# Side-chain requirements of an antibody interface with a Rieske domain protein

A site built from a short helix, neighbouring strands and exposed loops poses a mixed chemical problem. A binder must cover nonpolar side chains while accommodating nearby charges and backbone groups that would otherwise hydrogen-bond to water. The site considered here belonged to a Rieske domain-containing protein from Pseudomonadota, and the binder was an antibody Fv. All structures and outcomes below were computed, and none was tested experimentally.

Target sequence: MSRVEAQTMAFDPPEASPGPWIDIGAAEDLPPGTMQRYESEGQRILIANIDGTPFAVDDTCTHEDASLYMGALQGDKVKCPLHGSRFCLRDGRALDEPAEIDLVCYPARFQNSRVEIVLTPRLD

Starting design: VH: QITLKESGPTLVKPTQTLTLTCTVSGFSHTNYRDNWIRQPPGKALEWLGVINQFGTKYYNAAFMSRLTITKDNSKNQVVLTMNNMDPVDTATYYCARGDLRIEAYRLDYWGQGTLVTVSS VL: DIQMTQSPSSLSASVGDRVTITCKASQDIGDDLAWYQQKPGKAPKLLIYDASTLETGVPDRFSGSGYGTDFTFTISSLQPEDIATYFCQQYFVLPLTFGQGTKLEIK

A model of the two together, with the target as the first chain:
């Protein structure tokens, strides 16, 4: 398939931007190895800086309604404070029982010295 | 320099309500978790509960029915309220904190503690 | 709740001795373990976290090791200022739980 055809077929990209990017704070307030919480209209999102890359997931542990922000950040994993289940922040995967359901992930980026997220779940 | 200091009564009668205040100075505590911990004479430390800057809190189930922890950010204070005190609650009470942005339940800073005696 | 069992409950040693204290968790806690020093009449002071990492400013005669359920705290050469009670704490899950402590005396 030629490059021109691929660009033409991609001219109508299916919502390449799944929603507006929301500025949730200064990038300097989220240094590597740290996490912060964002909350809007009852939605709580955990944002962590893993080796210079931001990742965003639901703040609610999928086993119990525990806040993962009240837990512990361990490398690229977050540990639930109540039962010790860990989740991979890169893809939301539940790593330890009793949690069996993966976290919802959200697009996150550093842009213009700001942390930005999209509240629509990341599909992959 | 970061300091935490507990204040309140040193003697409480059985059935009364204990109120202790932890005053935090030397930094903003908006990025930390504040814990209450007690040590009965000659015994191990007992964790009572934790509260963060947003008011999210967890209590030790053993004390949950009579324990309330609140935070007043305008006064840099964390308040412990424990109802229905009993002589077995005689202990030194500490406030302690960890940083939410790291392995925060290792407790970096402790107040000096205040001994509360529960006696007739 | 995770029970932390510490041994021994008290210990006498001479200046320069190697001192070893152990802590056992009732379940696997990985390396989510801290060691504290509490001098008489004072608040606890964090010495070691993540089982083996020294807190900033702590002398290197203090060390820790272990993973899972069995943990060891060591003072390589005891000093007069090391008179204190030492205890472990797990932070794998809430509630936080503590060892009962080891009272260390200099003879």
């Amino acid at each position: 398939m030629s490059r021109v055809e691929a660009q033409t077929m991609a001219f109508d990209p299916p919502e390449a931007s799944p929603g507006p990017w929301i500025d949730i704070g200064a990038a300097e307030d989220l240094p590597p190895g740290t996490m912060q919480r964002y909350e809007s209209e009852g939605q709580r999102i955990l944002i962590a800086n893993i080796d210079g890359t931001p990742f965003a997931v639901d703040d609610t542990c999928t086993h119990e309604d525990a806040s993962l922000y009240m837990g512990a950040l361990q490398g690229d994993k977050v540990k639930c404070p109540l039962h010790g289940s860990r989740f991979c922040l890169r893809d939301g995967r539940a790593l330890d029982e009793p949690a069996e359901i993966d976290l919802v992930c959200y697009p996150a980026r550093f842009q213009n010295s700001r942390v930005e997220i999209v509240l629509t779940p990341r599909l992959d | 320099q970061i300091t935490l200091k507990e204040s309140g009564p040193t003697l409480v009668k059985p059935t009364q309500t204990l109120t202790l205040t932890c005053t935090v100075s030397g930094f903003s505590h908006t990025n930390y978790r504040d814990n209450w911990i007690r040590q009965p004479p000659g015994k191990a430390l007992e964790w009572l509960g934790v509260i963060n800057q947003f008011g999210t809190k967890y209590y030790n189930a053993a004390f949950m029915s009579r324990l309330t922890i609140t935070k007043d950010n305008s006064k840099n204070q964390v308040v412990l309220t424990m109802n229905n005190m009993d002589p077995v609650d005689t202990a030194t009470y500490y406030c302690a904190r960890g940083d939410l942005r790291i392995e925060a339940y290792r407790l970096d800073y402790w107040g000096q503690g205040t001994l509360v005696t529960v006696s007739s | 709740d995770i029970q932390m069992t510490q041994s021994p409950s008290s210990l006498s040693a001479s200046v320069g001795d190697r001192v070893t204290i152990t802590c056992k968790a009732s379940q696997d806690i990985g390396d989510d373990l801290a060691w504290y020093q509490q001098k008489p009449g004072k608040a606890p002071k964090l010495l070691i976290y993540d089982a083996s990492t020294l807190e900033t400013g702590v002398p290197d005669r203090f060390s820790g090791s272990g993973y899972g359920t069995d943990f060891t705290f060591t003072i390589s050469s005891l000093q007069p200022e090391d008179i204190a009670t030492y205890f472990c704490q797990q932070y794998f899950v809430l509630p936080l739980t503590f060892g009962q402590g080891t009272k260390l005396e200099i003879k």

Numbering runs sequentially along each chain and follows no antibody convention. Binder residues are labelled heavy or light, and all others belong to the target. Each candidate was made from, and compared with, the working design, meaning the best ranked up to that point.

## The surface around Met70

The first candidate combined heavy N52F with light V93T. Heavy Asn52 had rested against Met70 on the target's helix, and light Val93 against the loop residues Leu82 and His83. Predicted affinity decreased sharply, and the starting design was kept. No reliable binding geometry emerged, so contacts could not explain the loss. A phenyl ring may have crowded Met70, or a hydroxyl may have suited the loop less well than the methyl it replaced.

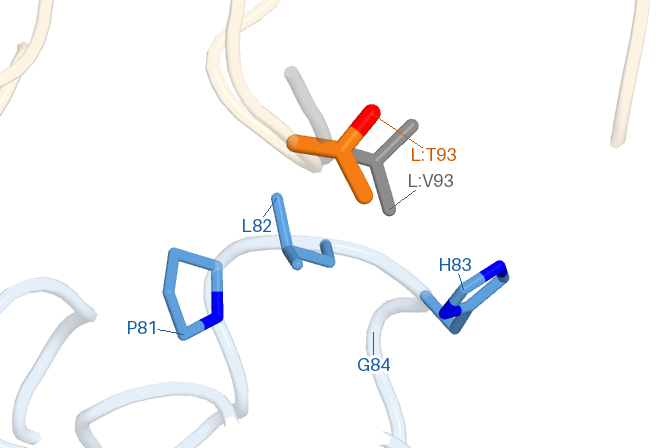
Light V93T is shown beside target Pro81, Leu82, His83 and Gly84, with the old side chain gray, the new one orange and target residues blue. Each close-up shows one of several predicted models, with close polar atoms joined by dashes; the description keeps to bonds found in a majority of the models.

Heavy R33F was next paired with light F92W. Heavy Arg33 had touched Met70 and hydrogen-bonded to the backbone of Met70 and Gly71, while light Phe92 lay against Lys79 and Gly84 and bonded to Lys79 through its own backbone. The pair ranked better and became the working design. Heavy Phe33 exchanged the hydrogen bonds for contact with Tyr69 as well as Met70, and light Trp92 kept its predecessor's partners. Broader aromatic coverage plausibly helped, although neither substitution could be credited alone.

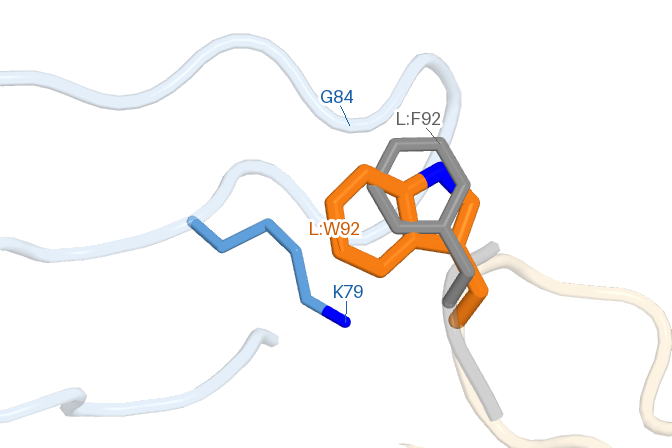
Light F92W is shown with target Lys79 and Gly84.

Heavy F33P and V50S replaced two residues that bordered Met70, the first of which also met Tyr69. The calculation strongly disfavored this candidate and could not place it securely on the target. Both substitutions probably withdrew nonpolar surface from the methionine, and proline may also have distorted CDR-H1.

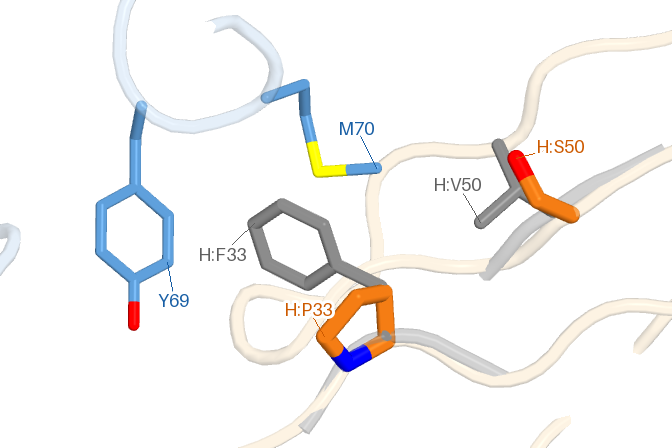
Heavy F33P and V50S, laid onto the earlier design's pose, are shown near target Tyr69 and Met70.

## The loops facing Tyr69, Met70 and Lys79

Heavy Q53E, F54Y and Y105D were introduced together. Heavy Gln53 had hydrogen-bonded to Tyr69, heavy Phe54 had lain against Arg37 and Tyr69, and heavy Tyr105 had bonded to the Met70 backbone. A large predicted loss followed, with no dependable model of the complex. One possible cause was the cost of stripping water from two new carboxylates beside an uncharged helix.

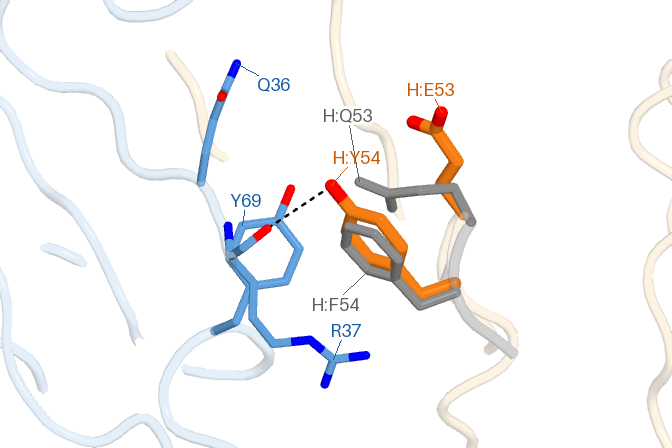
Heavy F54Y and Q53E appear with target Gln36, Arg37 and Tyr69.

Heavy Q53W and L100V both concerned Tyr69, which was hydrogen-bonded by heavy Gln53 and only grazed by heavy Leu100. This candidate ranked worse. Heavy Val100 settled against Tyr69, but heavy Trp53 found no lasting partner, suggesting that the added packing did not repay the lost polar contact.

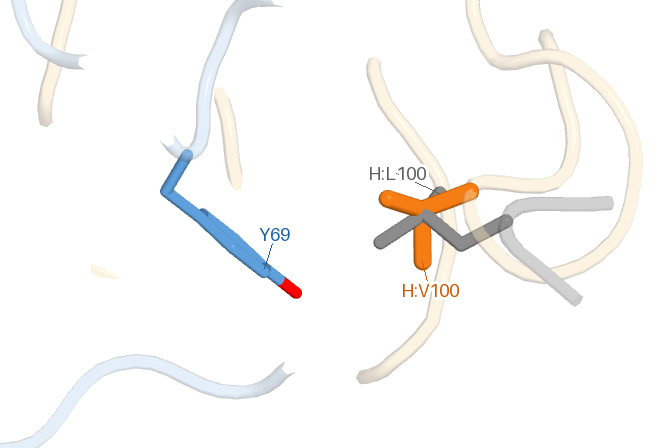
Heavy L100V is shown next to target Tyr69.

Another candidate carried heavy F54L and the reversion light W92F. Heavy Phe54 had covered Arg37 and Tyr69, and light Trp92 had covered Lys79 and Gly84. The combination was predicted to be severely damaging. Heavy Leu54 reached Arg37 but no longer Tyr69, whereas light Phe92 kept the same partners and backbone bond. The missing aromatic contact with Tyr69 was the more visible explanation, although the smaller light-chain ring may have contributed.

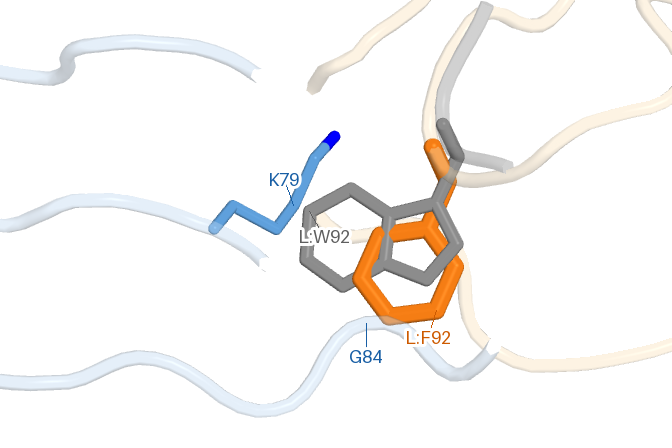
Light W92F appears beside target Lys79 and Gly84.

Heavy Y58V and Y105I exchanged two tyrosines for branched aliphatic residues. Heavy Tyr58 had hydrogen-bonded to the Ser67 backbone while touching Met70 and Leu82, and heavy Tyr105 had bonded to the Met70 backbone. Predicted affinity fell steeply, and the binder's position became uncertain. Neither replacement had a hydroxyl or a tyrosine's reach, so hydrophobicity alone appeared insufficient for at least one of these positions.

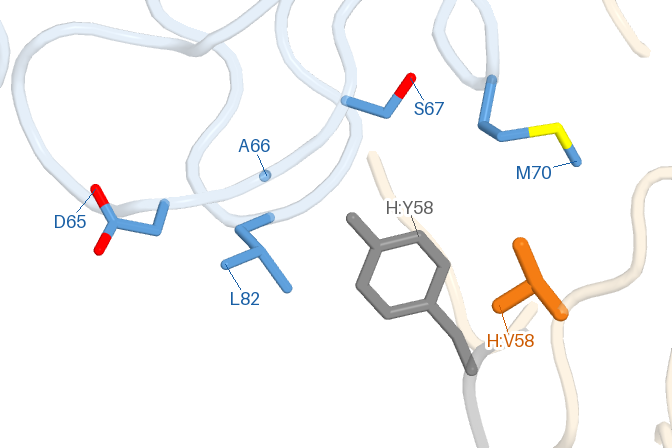
Heavy Y58V is shown among target Asp65, Ala66, Ser67, Met70 and Leu82.

Heavy Q53V, at the glutamine bonded to Tyr69, was combined with light W92D, at the tryptophan lying over Lys79 and Gly84. The result ranked far worse and yielded no trustworthy complex. Aspartate could in principle have paired with Lys79, but an aromatic face along the lysine's aliphatic stem may have mattered more. Removal of the glutamine's amide was an equally possible cause.

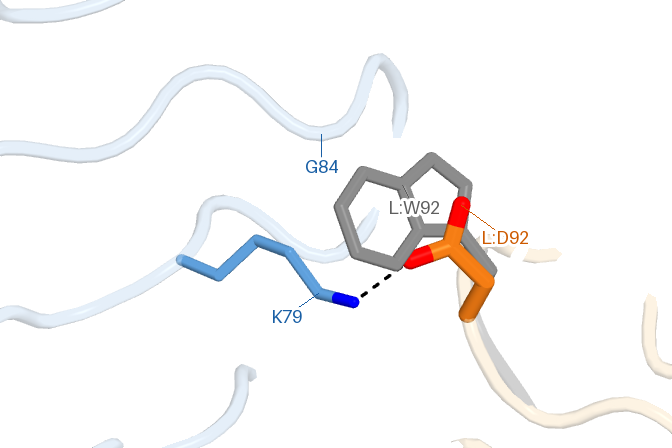
Light W92D is drawn with target Lys79 and Gly84.

Heavy N52Y, F54Q and Y105E altered three contacts with the helix: heavy Asn52 with Met70, heavy Phe54 with Tyr69 and nearby Arg37, and heavy Tyr105 with the Met70 backbone. This set was heavily disfavored by the calculation. Without a reliable structure, crowding at heavy position 52 could not be distinguished from the loss of two aromatic rings.

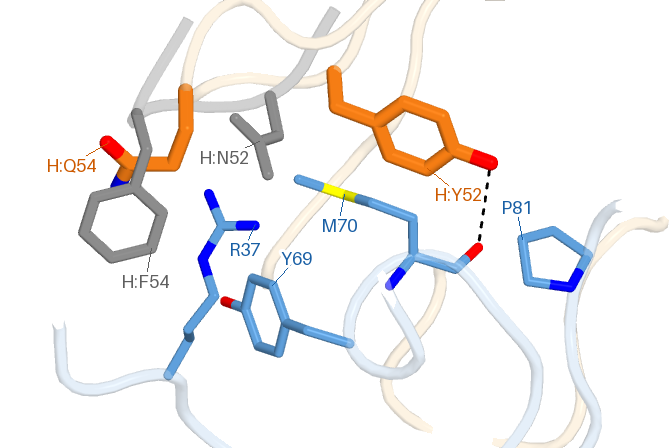
Heavy F54Q and N52Y appear with target Arg37, Tyr69, Met70 and Pro81.

## The heavy chain between Arg37 and the helix

Heavy N52E and T56K placed opposite charges in CDR-H2. In the working design, heavy Asn52 touched Met70 and heavy Thr56 hydrogen-bonded to Arg37. The outcome was a predicted loss. Heavy Glu52 stayed against Met70 and formed a salt bridge with Arg37, and heavy Lys56 lay along Ser67 and Met70. However, the threonine's bond was gone and heavy Phe54 had parted from Tyr69, which together may have outweighed the new ion pair.

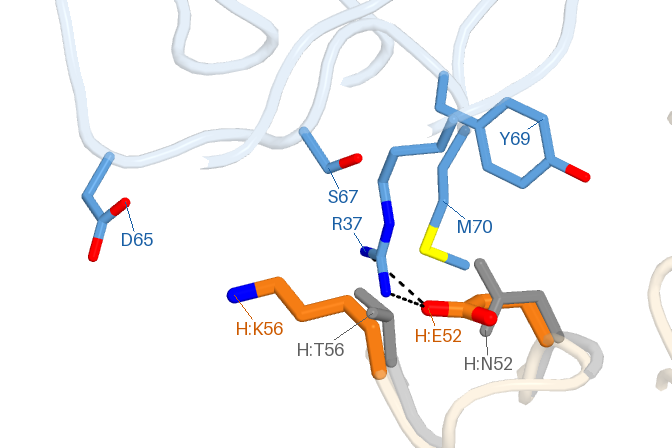
Heavy T56K and N52E are shown with target Arg37, Asp65, Ser67, Tyr69 and Met70.

The reversion heavy F33R was accompanied by heavy N52D. Heavy Phe33 had contacted Tyr69 and Met70, and heavy Asn52 had contacted Met70. Predicted affinity increased, and this candidate became the working design, with light Trp92 retained. Heavy Arg33 again touched Met70 and bonded to the backbone of Met70 and Gly71, while heavy Asp52 remained against Met70. Aspartate preserved the size of asparagine and may have offset the charge of nearby arginines, but the two contributions were not separated.

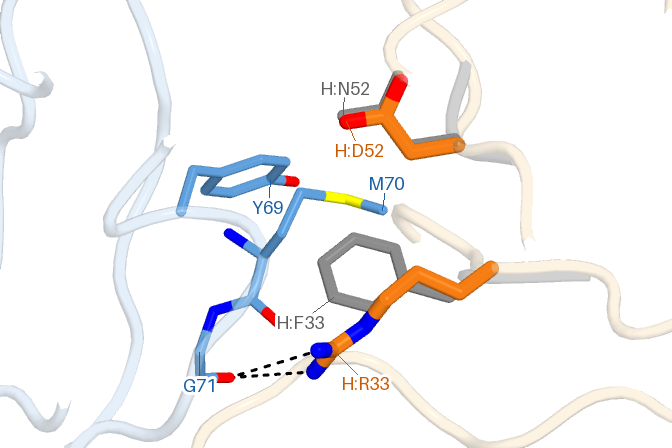
Heavy F33R and N52D are shown beside target Tyr69, Met70 and Gly71.

Heavy R33M, L100M and Y105F followed. Heavy Arg33 and heavy Tyr105 had both hydrogen-bonded to the target backbone at the end of the helix, and heavy Leu100 by then rested on Tyr69. The candidate ranked far below the working design. Both new methionines touched Met70 and heavy Met100 also met Tyr69, but heavy Phe105 only brushed Met70 and Pro81. Heavy Asp52 left Met70 for a salt bridge with Arg37, heavy Tyr58 reached Ala66, heavy Arg101 gained a main-chain bond with Met35, and heavy Asn31 lost its bond to Tyr69. The new contacts apparently could not replace the hydrogen bonds to the helix.

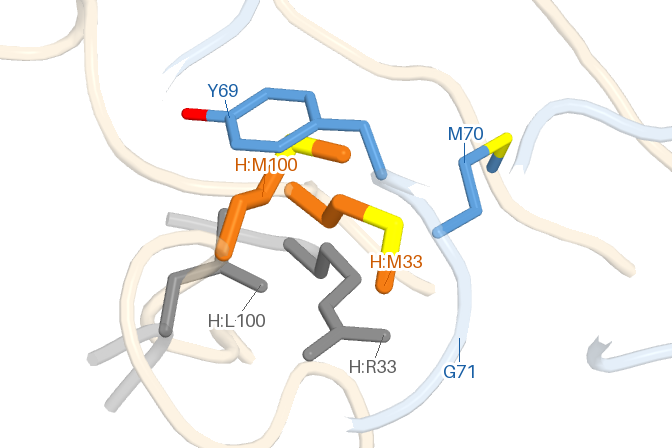
Heavy R33M and L100M appear beside target Tyr69, Met70 and Gly71.

## CDR-L3, CDR-H3 and their neighbours

Light V93W and L94D changed adjacent CDR-L3 residues. Light Val93 had contacted Pro81, Leu82 and His83, and light Leu94 had rested on Pro81 and shared a main-chain hydrogen bond with it. The pair was predicted to be highly damaging, and no well-defined complex resulted. Added bulk or a charge beside the proline could have disrupted the close approach of the two backbones.

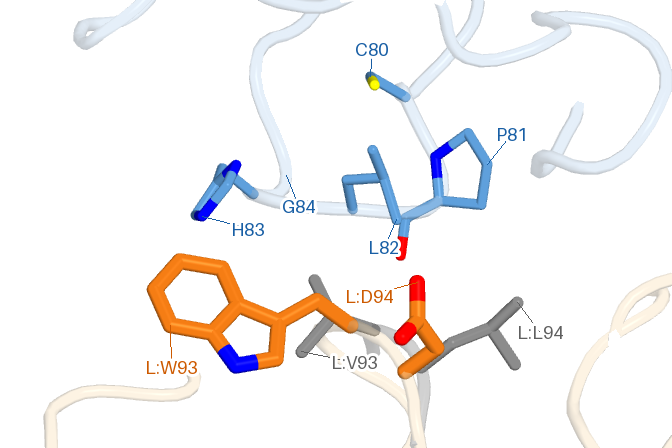
Light V93W and L94D are shown along target Cys80 to Gly84.

Heavy Y58H and E103R were combined with light L94I. Heavy Tyr58 had spanned Ser67, Met70 and Leu82, heavy Glu103 had only skimmed Gly71 and Ala72, and light Leu94 had engaged Pro81. Predicted affinity decreased greatly, leaving the binding geometry unresolved. Histidine may have been too short to reach the Ser67 backbone, though the charge reversal and the altered branching could not be excluded.

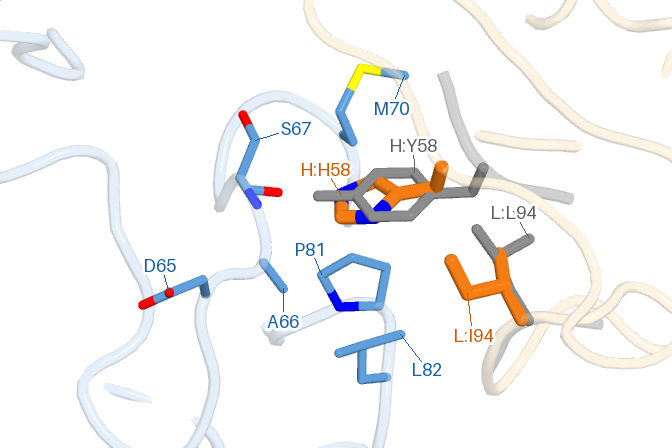
Heavy Y58H and light L94I appear with target residues including Ser67, Met70, Pro81 and Leu82.

Heavy F54N and L100F came with light L94Q. Both original heavy residues had touched Tyr69, with heavy Phe54 also on Arg37, while light Leu94 had covered Pro81. The calculation gave a large loss and no credible placement of the binder. Polar amides were probably poor replacements for two nonpolar contacts, and the effect of the added ring remained unknown.

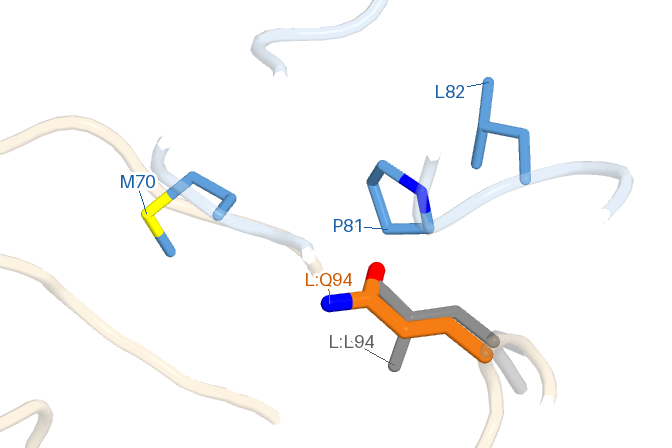
Light L94Q is shown with target Met70, Pro81 and Leu82.

Heavy G55D, E103F and A104T were made together. Heavy Gly55 had no persistent target contact, heavy Glu103 lay at the margin of Gly71 and Ala72, and heavy Ala104 scarcely reached Ala72. The set was predicted to be advantageous and became the working design. Heavy Phe103 lay against Thr34, Met35 and Tyr69 and formed a main-chain hydrogen bond with Leu73, whereas heavy Asp55 and heavy Thr104 made no sustained contact. Heavy Asn31 lost its bond to Tyr69, heavy Leu100 its contact with that residue, and heavy Arg33 its bond to the Met70 backbone. The new ring, spanning strand and helix, was the likeliest source of the gain, but it was never tested alone.

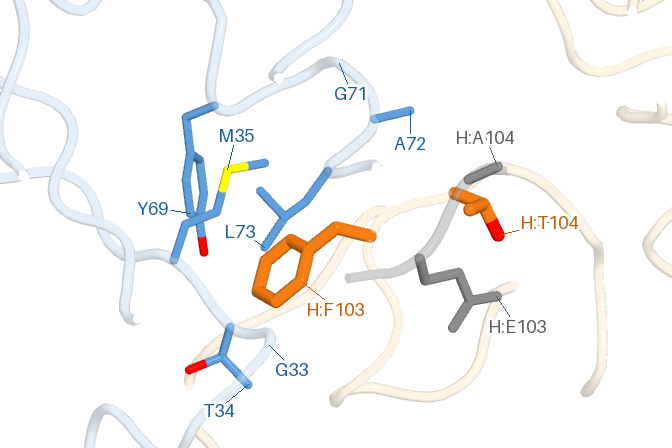
Heavy E103F and A104T appear with target residues including Thr34, Met35, Tyr69, Ala72 and Leu73.

## The interface as a whole

This last working design was the best overall, ranking far above the start with a confidently modelled interface. It carried heavy N52D, G55D, E103F and A104T together with light F92W.

Final design: VH: QITLKESGPTLVKPTQTLTLTCTVSGFSHTNYRDNWIRQPPGKALEWLGVIDQFDTKYYNAAFMSRLTITKDNSKNQVVLTMNNMDPVDTATYYCARGDLRIFTYRLDYWGQGTLVTVSS VL: DIQMTQSPSSLSASVGDRVTITCKASQDIGDDLAWYQQKPGKAPKLLIYDASTLETGVPDRFSGSGYGTDFTFTISSLQPEDIATYFCQQYWVLPLTFGQGTKLEIK

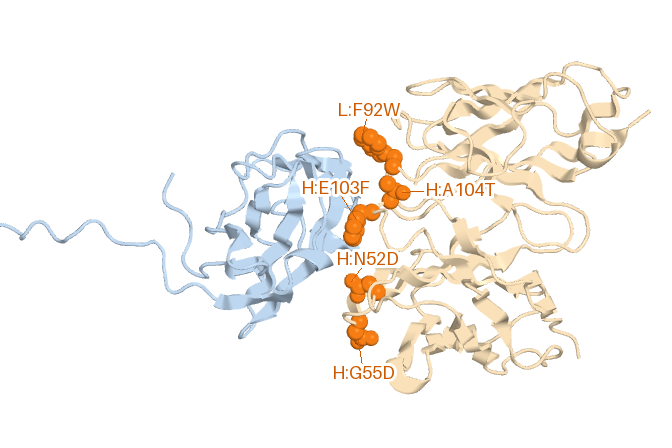
The whole final complex is shown with the target pale blue, the binder pale orange and the side chains that differ from the start as orange spheres.

The predictions favored a binder that enclosed Met70 while hydrogen-bonding to the backbone around it. Heavy Arg33, Tyr58 and Tyr105 did both, bonding in the final model to Tyr69 and Gly71, to Ser67, and to Met70, respectively. Compact side chains at heavy positions 50, 52 and 56 completed the enclosure. Phenylalanine was also accommodated at heavy position 33, although arginine paired with heavy Asp52 ranked better.

Around Tyr69, the calculation favored aromatic rings at heavy positions 54 and 103 and a hydrogen-bonding glutamine at heavy position 53. On the light chain it favored a large aromatic residue at position 92 against Lys79, which also formed a salt bridge with light Asp32, and aliphatic light Val93 and Leu94 along the Pro81 loop.

Because substitutions always came in groups, the features to avoid were inferred from combinations. Disfavored candidates placed large rings at heavy position 52 or light position 93, replaced heavy Phe54, Tyr58 or Tyr105, or put polar groups on the nonpolar contacts of CDR-L3. A new salt bridge to Arg37 rescued neither candidate that formed one, so the predictions favored keeping the helix's packing and hydrogen bonds over trading them for an ion pair.